Student: One histidine on the target is surrounded by side chains from both antibody chains. The target is an alpha/beta hydrolase from Bradyrhizobium, possibly just one domain of it, and the binder is an antibody Fv.

The target sequence is: MPDCVIVRAHGTQLDLLREEASRIARAAKIDWSIERADEGAHFCFENAEAKKAFVTICKHFDMPHRDA

The starting design is: VH: EVQLVQSGAEVKKPGASVKVSCKASGYTFTSYVMHWVRQAPGQGLEWIGGIYLKAGILKYRQKFQGRVTMTADTSTSTVYMELSSLRSEDTAVYYCARNNSSDSSGFFFNGLAVWGQGTLVTVSS VL: DVQVTQSPSSLSASVGDRVTITCRSSQSLDIPVFKEGISWYLHKPGKAPQLLIYEASKRASGVPDRFSGSGSGTDFTLTISSLQPEDFATYYCMQNFALPYTFGQGTKVEIK

The two are predicted to dock like this:
Amino acid sequence: MPDCVIVRAHGTQLDLLREEASRIARAAKIDWSIERADEGAHFCFENAEAKKAFVTICKHFDMPHRDA
Amino acid sequence: EVQLVQSGAEVKKPGASVKVSCKASGYTFTSYVMHWVRQAPGQGLEWIGGIYLKAGILKYRQKFQGRVTMTADTSTSTVYMELSSLRSEDTAVYYCARNNSSDSSGFFFNGLAVWGQGTLVTVSS
Amino acid sequence: DVQVTQSPSSLSASVGDRVTITCRSSQSLDIPVFKEGISWYLHKPGKAPQLLIYEASKRASGVPDRFSGSGSGTDFTLTISSLQPEDFATYYCMQNFALPYTFGQGTKVEIK
């Protein structure tokens, strides 16, 4: 999936981000994936609009994030 | 069935503290965001802050930072808001409010759907 | 912080009138995939506020069809298509796009 965001989140905040990624993907009717790596969790989406929605969530809660 | 029931009215002197309670029922307490909003006499609505226990998130409007503390007791499904160093301009009705439950909406963007009845806090000399 | 400004501050109208209240934000409230991070509330003296509209245009559960919301970007409108006696109240928009959440100053709707 081409549109990825790397997030440094743990525990319950990571669980929140998974829930929000699932909600975004359901609303946009697209697939998403997550992979954990040393630099953070990689949240990947089928399109840029879904990625932008996820970035908006990260900004809303001041969660450190970057494009992958 | 979803209800937020707040503690009763308070009368305080300047410099004191007040702690308002908001008891929730009818939903999974930790799975929603609880907000506090106030209205001073003759004024509009003002957001104070919010708490989301599931994700460990606690946010205050900057003007209240250092004077406001929000806590929760999951065993009683109760959120508390404590405001210290009270001033006469803190005289207001204080509301707790929970976000909306819509599945198809952005969870953090779906508005404040359930409100407590309000708690009048009067700060007078 | 994101600011929102309501217009008008007050208005007088008769039962059956179409009422329009506007809210302008200091920045775009558009949320990709979702709608807009703005909601509308009705507030009567002695009662708790009531959510009418969320995400700019979605009517909350139990809210009558005469209430509708519209707009995008920075300009938003609440419309009451046929004002009823129970609609006498103060109306607030609130941006919930970004923390801290902020309310407009309110619009008092008085029945003639």
């Amino acid at each position: 999936m081409p549109d990825c965001v790397i997030v440094r989140a743990h525990g319950t905040q990571l669980d929140l981000l998974r829930e929000e990624a699932s909600r975004i993907a359901r609303a946009a009717k697209i697939d998403w994936s997550i992979e954990r790596a040393d630099e953070g969790a990689h949240f990947c989406f089928e399109n840029a609009e879904a990625k932008k929605a996820f970035v908006t969530i990260c900004k809303h809660f001041d969660m450190p994030h970057r494009d992958a | 069935e979803v209800q937020l029931v707040q503690s009763g009215a308070e009368v305080k002197k300047p410099g004191a503290s007040v702690k308002v309670s908001c008891k929730a029922s009818g939903y999974t307490f930790t799975s929603y965001v609880m907000h506090w909003v106030r209205q001073a006499p003759g004024q509009g609505l003002e957001w104070i802050g919010g708490i989301y226990l599931k994700a460990g998130i606690l946010k205050y409007r900057q003007k209240f930072q250092g004077r406001v503390t929000m806590t929760a007791d999951t065993s009683t499904s109760t959120v508390y808001m404590e405001l210290s160093s009270l001033r006469s301009e803190d005289t207001a009705v204080y509301y707790c409010a929970r976000n909306n439950s819509s599945d198809s909406s952005g969870f953090f963007f779906n508005g404040l759907a359930v409100w407590g009845q309000g708690t009048l806090v009067t700060v007078s000399s | 912080d994101v600011q929102v400004t309501q217009s008008p501050s007050s208005l007088s109208a008769s039962v059956g009138d179409r009422v329009t209240i506007t809210c302008r934000s200091s920045q775009s409230l558009d949320i990709p995939v979702f709608k807009e991070g703005i909601s509308w509330y009705l507030h009567k003296p002695g009662k708790a506020p009531q959510l009418l509209i969320y995400e700019a245009s979605k009517r909350a559960s139990g809210v009558p069809d005469r209430f509708s919301g519209s707009g995008s970007g920075t300009d938003f409108t609440l419309t009451i298509s046929s004002l009823q006696p129970e609609d006498f109240a103060t109306y607030y928009c609130m941006q919930n796009f970004a923390l801290p959440y902020t309310f407009g100053q309110g619009t008092k709707v008085e029945i003639k």

How do the two meet?

Tutor: The structures and binding outcomes here all come from computation, not measurement. Binder residues carry HC or LC, for heavy or light chain, and are numbered sequentially along each chain; residues without that label are the target's. Your histidine is His60, on a mostly helical surface, and it meets HC Phe109, LC Phe97, LC Leu99 and LC Tyr101. CDR-H2 covers Leu16 and Phe61, while CDR-L1 lies across a patch rich in alanines.

Student: What does LC V33H + LC Y101S do?

Tutor: This variant is a much poorer predicted binder. In the starting design, LC Val33 nestles among Ile24, Ala27, Ala28, Glu49 and Ala53, and LC Tyr101 rests against His60 and hydrogen-bonds to it. The variant cannot be placed reliably on the target, so its contacts are unknown. A polar ring may suit the largely nonpolar patch badly, and serine is probably too short to reach His60, but the effects cannot be separated.

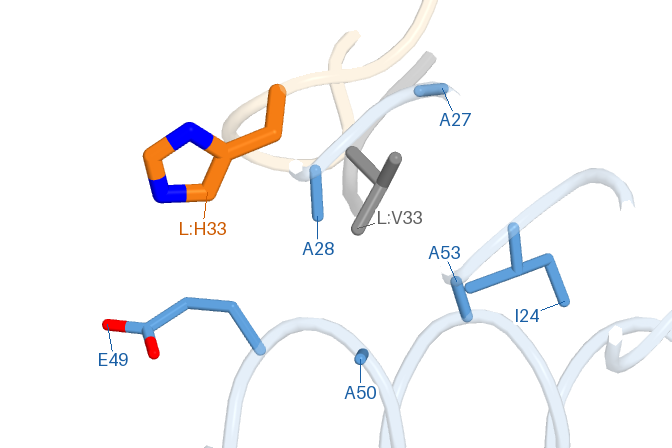
LC V33H is shown near target Ile24, Ala27, Ala28 and Ala53, with the old side chain gray, the new one orange and target residues blue. In every panel, a dashed line is a polar contact in that particular model; the text counts only contacts that most of the models share.

Student: And HC K59R + HC F109R?

Tutor: Predicted binding is far weaker, so the starting design stays. HC Lys59 forms a salt bridge with Asp62, and HC Phe109 in CDR-H3 lies against Ile57 and His60. Again, no trustworthy arrangement emerges for the variant. The first change preserves charge, while the second puts a charge where a nonpolar ring packs, making it the likelier culprit, though neither is tested alone.

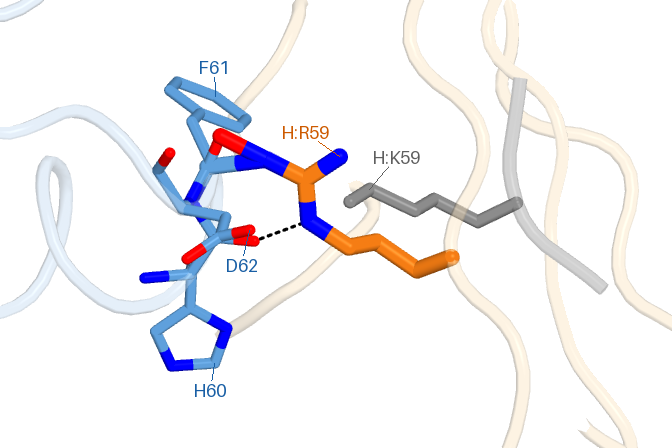
HC K59R appears beside target His60, Phe61 and Asp62.

Student: What about HC F107P, in CDR-H3?

Tutor: The predicted effect is positive, and this becomes the working design. The phenylalanine leans on Arg23, whereas proline only grazes Arg23 and Glu20. Elsewhere, HC Lys59 gains packing against Phe61 and a hydrogen bond to its backbone, while HC Tyr52 leaves Leu16. Proline restricts the backbone, so it may help by shaping the loop.

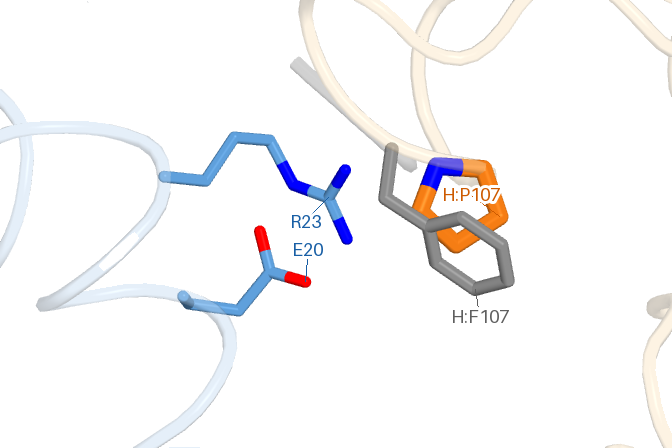
HC F107P is drawn with target Glu20 and Arg23.

Student: How does LC V33I + LC F97I fare?

Tutor: It is a better predicted binder, and both changes are kept. LC Ile33 retains Ala27, Ala28 and Glu49 and trades Ala53 for Ala50. In CDR-L3, LC Ile97 still rests on Thr56 but loses that position's backbone hydrogen bond to His60. However, HC Phe108 and LC Leu99 each gain one to His60, and HC Phe109 reaches Thr56, while HC Lys59 stops packing against Phe61. The loops may settle better around the histidine, though the credit belongs to the pair.

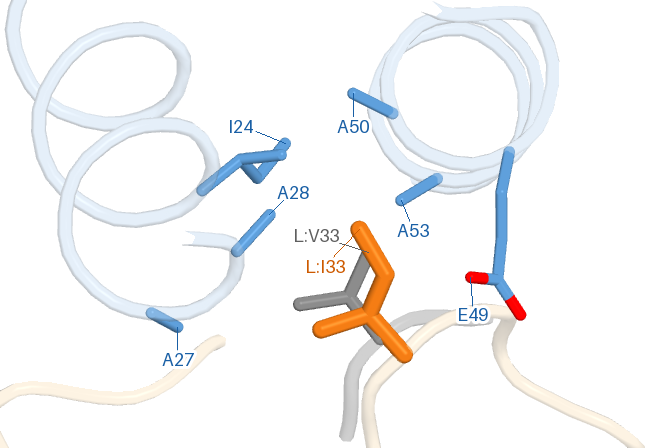
LC V33I is shown among target Ala27, Ala28, Glu49, Ala50 and Ala53.

Student: What happens with LC I31V, in CDR-L1?

Tutor: That change is predicted to be harmful and is dropped. Isoleucine only brushes Thr56, while the smaller valine actually packs against it. The contacts do not explain this result.

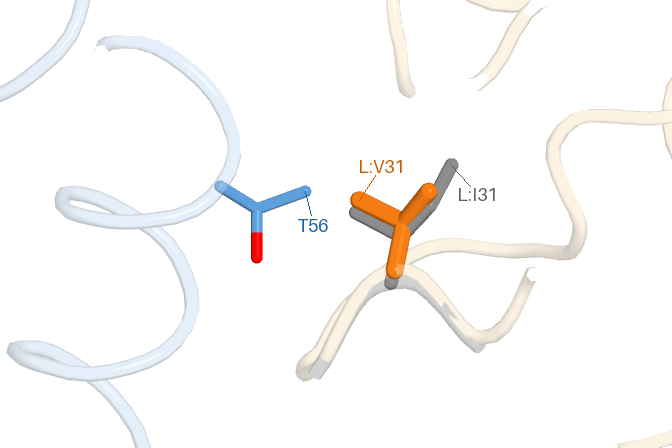
LC I31V appears next to target Thr56.

Student: And LC F34S, in the same loop?

Tutor: The variant is expected to be a weaker binder than the working design. LC Phe34 covers Ile24 and Ala27, whereas serine makes no lasting contact. LC Ile33 also loses Ala28 and Glu49, and HC Phe108 loses its hydrogen bond to His60, although it gains Ile57. The ring probably both shields this nonpolar helix face and steadies its neighbour.

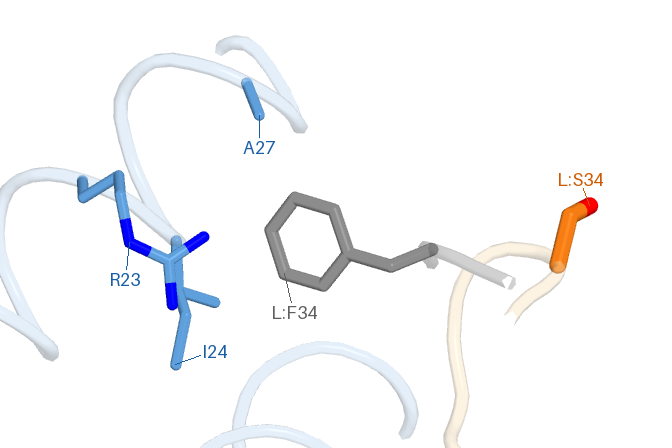
LC F34S is drawn with target Arg23, Ile24 and Ala27.

Student: What comes of HC G56D + LC A98L?

Tutor: Predicted binding is about the same, so neither is adopted. Both original residues barely reach the target. HC Asp56, in CDR-H2, adds a hydrogen bond to Thr12, and LC Leu98, in CDR-L3, lies against target Lys59. Meanwhile, the HC Phe108 hydrogen bond to His60 disappears. Gains and losses may cancel, or the new contacts may simply be worth little.

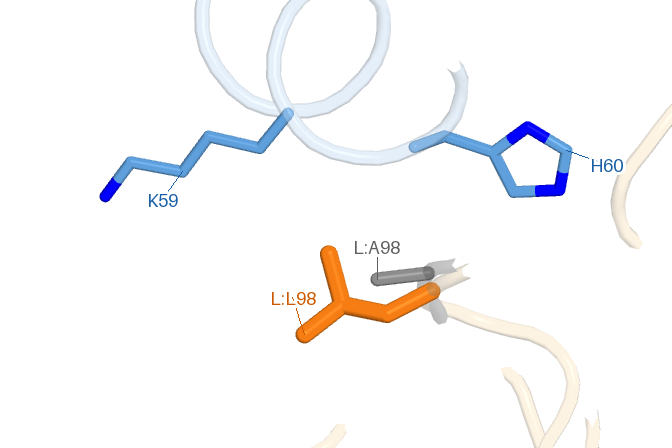
LC A98L is shown beside target Lys59 and His60.

Student: How about HC Y52L, in CDR-H2?

Tutor: The predicted effect is negative, and tyrosine stays. In the working design its ring is back against Leu16. Leucine contacts Phe61 instead, and HC Ala55 picks up Gln13. I infer that a smaller aliphatic side chain cannot replace the broad ring over Leu16.

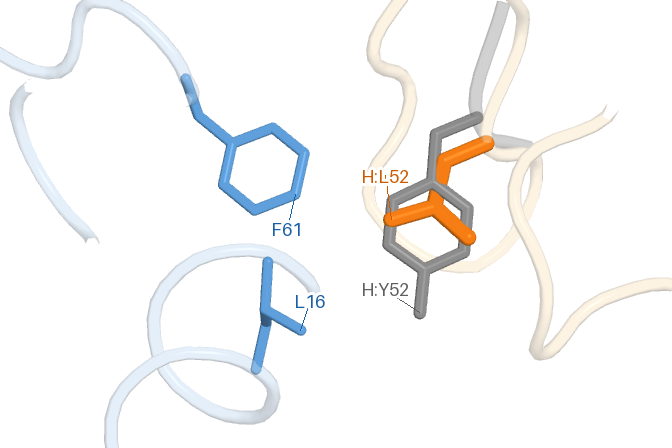
HC Y52L appears with target Leu16 and Phe61.

Student: What does LC P32L + LC I33V give?

Tutor: A much poorer predicted binder. LC Pro32 touches Lys52 and Ala53, but leucine keeps only Ala53, and LC Val33 holds none of isoleucine's contacts steadily. CDR-H2 is affected too: HC Lys54 exchanges its Glu19 salt bridge for contact with Leu16, and HC Ala55 moves from Thr12 and Leu16 to Gln13 and Phe61. Since valine packs well beside proline in the starting design, losing the proline may be what unsettles the fit.

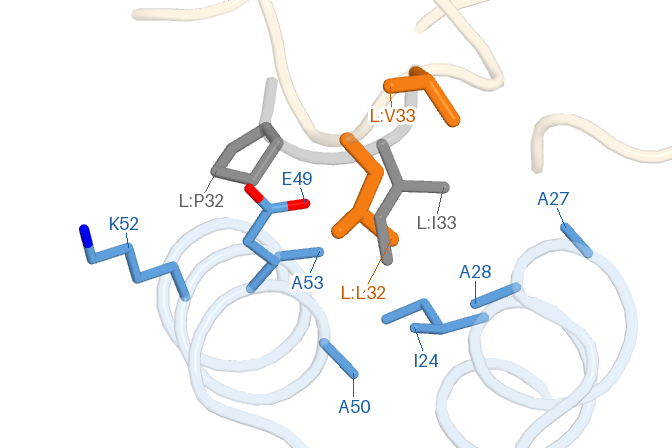
LC P32L + LC I33V is drawn near target Ala27, Ala28, Glu49, Lys52 and Ala53.

Student: And HC K54T by itself?

Tutor: Predicted binding is far weaker. The lysine forms a salt bridge with Glu19, while the short, neutral threonine finds no stable partner. HC Phe108 also loses its hydrogen bond to His60, and a new contact between HC Ile57 and Gln13 does not compensate. As a single change, this suggests that a long, positive side chain facing Glu19 matters greatly.

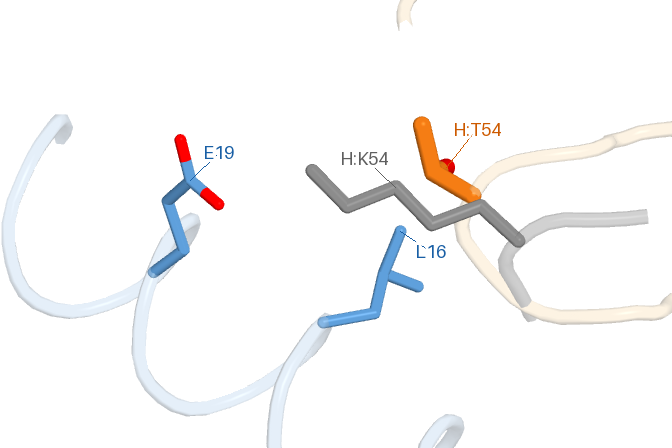
HC K54T is shown with target Leu16 and Glu19.

Student: What about LC L99I + LC Y101N, both in CDR-L3?

Tutor: The pair is predicted to be very harmful. LC Leu99 sits against His60 and Phe61, with a hydrogen bond between its backbone and that of His60; isoleucine scarcely touches the histidine. LC Asn101 loses both the packing and the hydrogen bond that tyrosine gives His60. LC Ile97 gains a backbone hydrogen bond there, but HC Phe108 loses its own, as does HC Ala55 with Thr12. Dismantling the histidine's surroundings is the likely cause, with each change's share unknown.

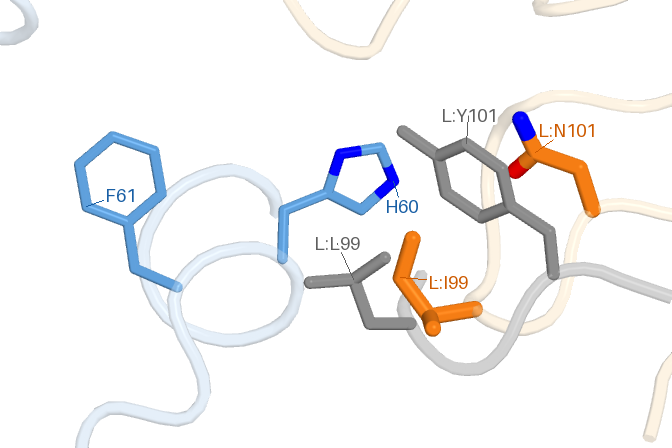
LC L99I + LC Y101N appears beside target His60 and Phe61.

Student: How does LC I97T turn out?

Tutor: It is expected to be a much weaker binder, so the working design stands. Isoleucine presses against Thr56, whereas threonine only skims Thr56 and His60. The backbone hydrogen bonds from HC Phe108 and LC Leu99 to His60 both vanish. Threonine is branched like isoleucine but smaller and polar, so nonpolar bulk, which the original phenylalanine also supplies, seems important here.

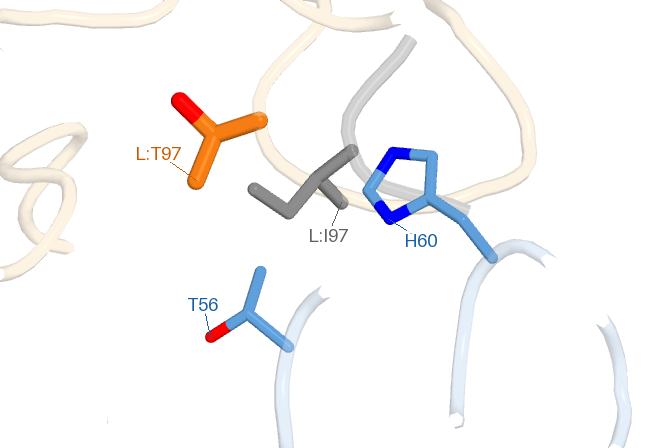
LC I97T is drawn with target Thr56 and His60.

Student: And LC I38L + LC L99M?

Tutor: Predicted binding is stronger, and both changes enter the working design. LC position 38, in CDR-L1, has no persistent target contact with either residue. LC Met99 keeps leucine's contacts with His60 and Phe61, including the backbone hydrogen bond. Flexible methionine might fit more comfortably, or LC Leu38 might adjust internal packing, but the unchanged contacts leave the reason open.

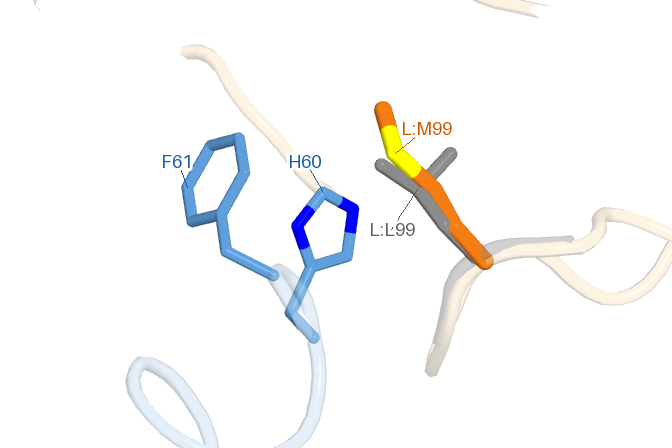
LC L99M is shown next to target His60 and Phe61.

Student: What is the effect of HC G56N + LC A98I?

Tutor: The pair is predicted to be harmless but no improvement, and is not carried forward. Where glycine and alanine hardly touch the target, HC Asn56 hydrogen-bonds to Thr12 and LC Ile98 meets target Lys59. This echoes the earlier aspartate and leucine pair, suggesting that these added contacts bring little net benefit.

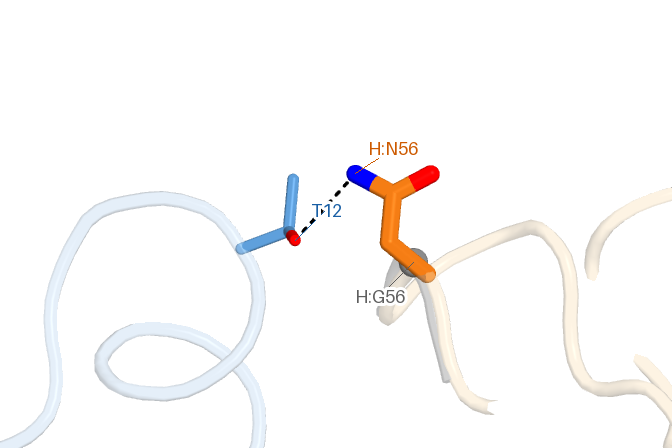
HC G56N appears beside target Thr12.

Student: What about HC G106I, in CDR-H3?

Tutor: The predicted effect is neutral, and glycine remains. Glycine lightly brushes Arg23, while isoleucine packs against Ile57. LC Phe34 loses a contact with Arg23, which may offset the new nonpolar packing.

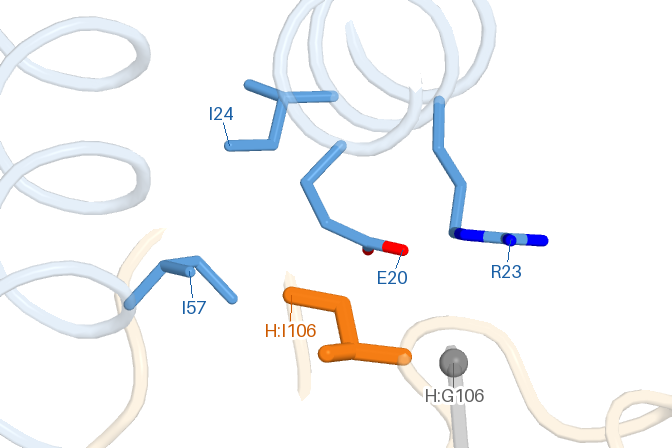
HC G106I is drawn among target Glu20, Arg23, Ile24 and Ile57.

Student: And LC A98K?

Tutor: This is a better predicted binder and becomes the working design. Alanine barely reaches target Lys59 and His60, whereas the new lysine lies against His60. Leucine and isoleucine here, each tried alongside another change, contact target Lys59 instead. No salt bridge appears, so the benefit may come from the long side chain reaching the histidine.

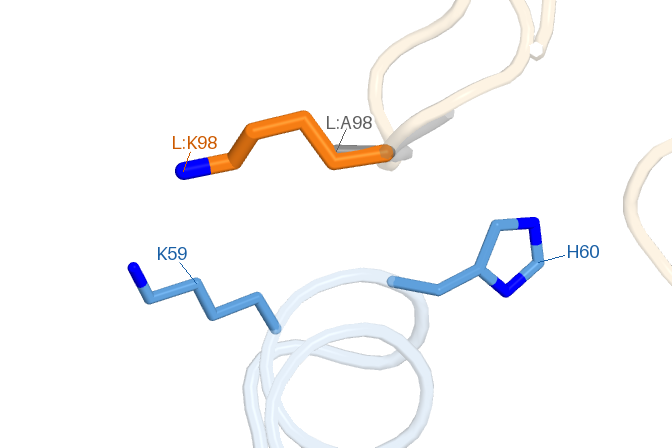
LC A98K is shown with target Lys59 and His60.

Student: How does HC S105Y + HC G106A compare?

Tutor: Predicted binding is weaker, and neither change is kept. HC Ser105, in CDR-H3, makes a backbone hydrogen bond to Arg23, which tyrosine gives up for packing against Ala27. HC Ala106 lacks even glycine's faint touch on Arg23, and LC Phe34 loses that residue too. Because isoleucine is tolerated at HC position 106, the tyrosine and the lost hydrogen bond are plausible causes, though unproven.

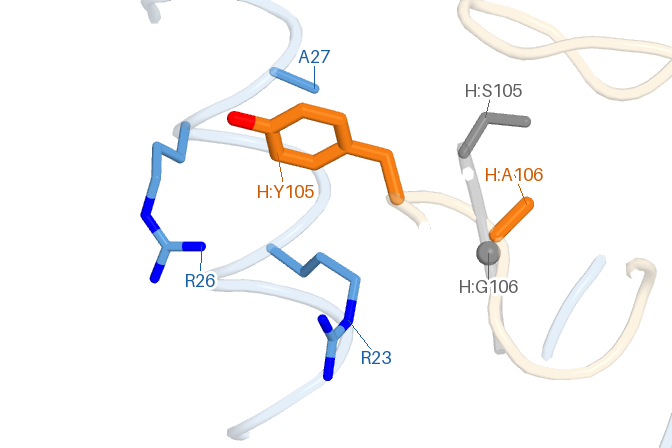
HC S105Y + HC G106A appears near target Arg23, Arg26 and Ala27.

Student: Which design is best overall?

Tutor: The one carrying HC F107P + LC V33I + LC I38L + LC F97I + LC A98K + LC L99M. It is expected to be a far stronger binder than the start, and its interface is modelled with confidence.

Its sequence is: VH: EVQLVQSGAEVKKPGASVKVSCKASGYTFTSYVMHWVRQAPGQGLEWIGGIYLKAGILKYRQKFQGRVTMTADTSTSTVYMELSSLRSEDTAVYYCARNNSSDSSGPFFNGLAVWGQGTLVTVSS VL: DVQVTQSPSSLSASVGDRVTITCRSSQSLDIPIFKEGLSWYLHKPGKAPQLLIYEASKRASGVPDRFSGSGSGTDFTLTISSLQPEDFATYYCMQNIKMPYTFGQGTKVEIK

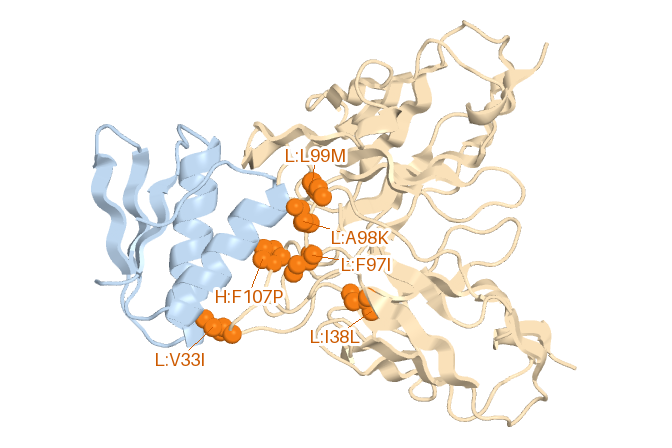
The whole final complex is shown with the target pale blue, the binder pale orange and side chains that differ from the start as orange spheres.

Student: So what does this target want from a binder?

Tutor: The predictions favor enclosing His60 with aromatic rings at HC Phe108, HC Phe109 and LC Tyr101 and long side chains at LC Lys98 and LC Met99, while preserving the hydrogen bonds to it. Next door, Thr56 is best met by nonpolar bulk such as LC Ile97.

In CDR-H2, they favor the positive HC Lys54 opposite Glu19 and the ring of HC Tyr52 over Leu16. In CDR-L1, they favor nonpolar LC Ile31, LC Pro32, LC Ile33 and LC Phe34 against the helices. CDR-H3 does better with proline at HC position 107, and probably with HC Ser105 bonded to Arg23.

They argue against shrinking the nonpolar anchors, making them polar or charged, or removing the charge facing Glu19. Extra contacts with Thr12 or target Lys59 bring no evident gain in predicted binding, so they are no reason to disturb the fit around His60.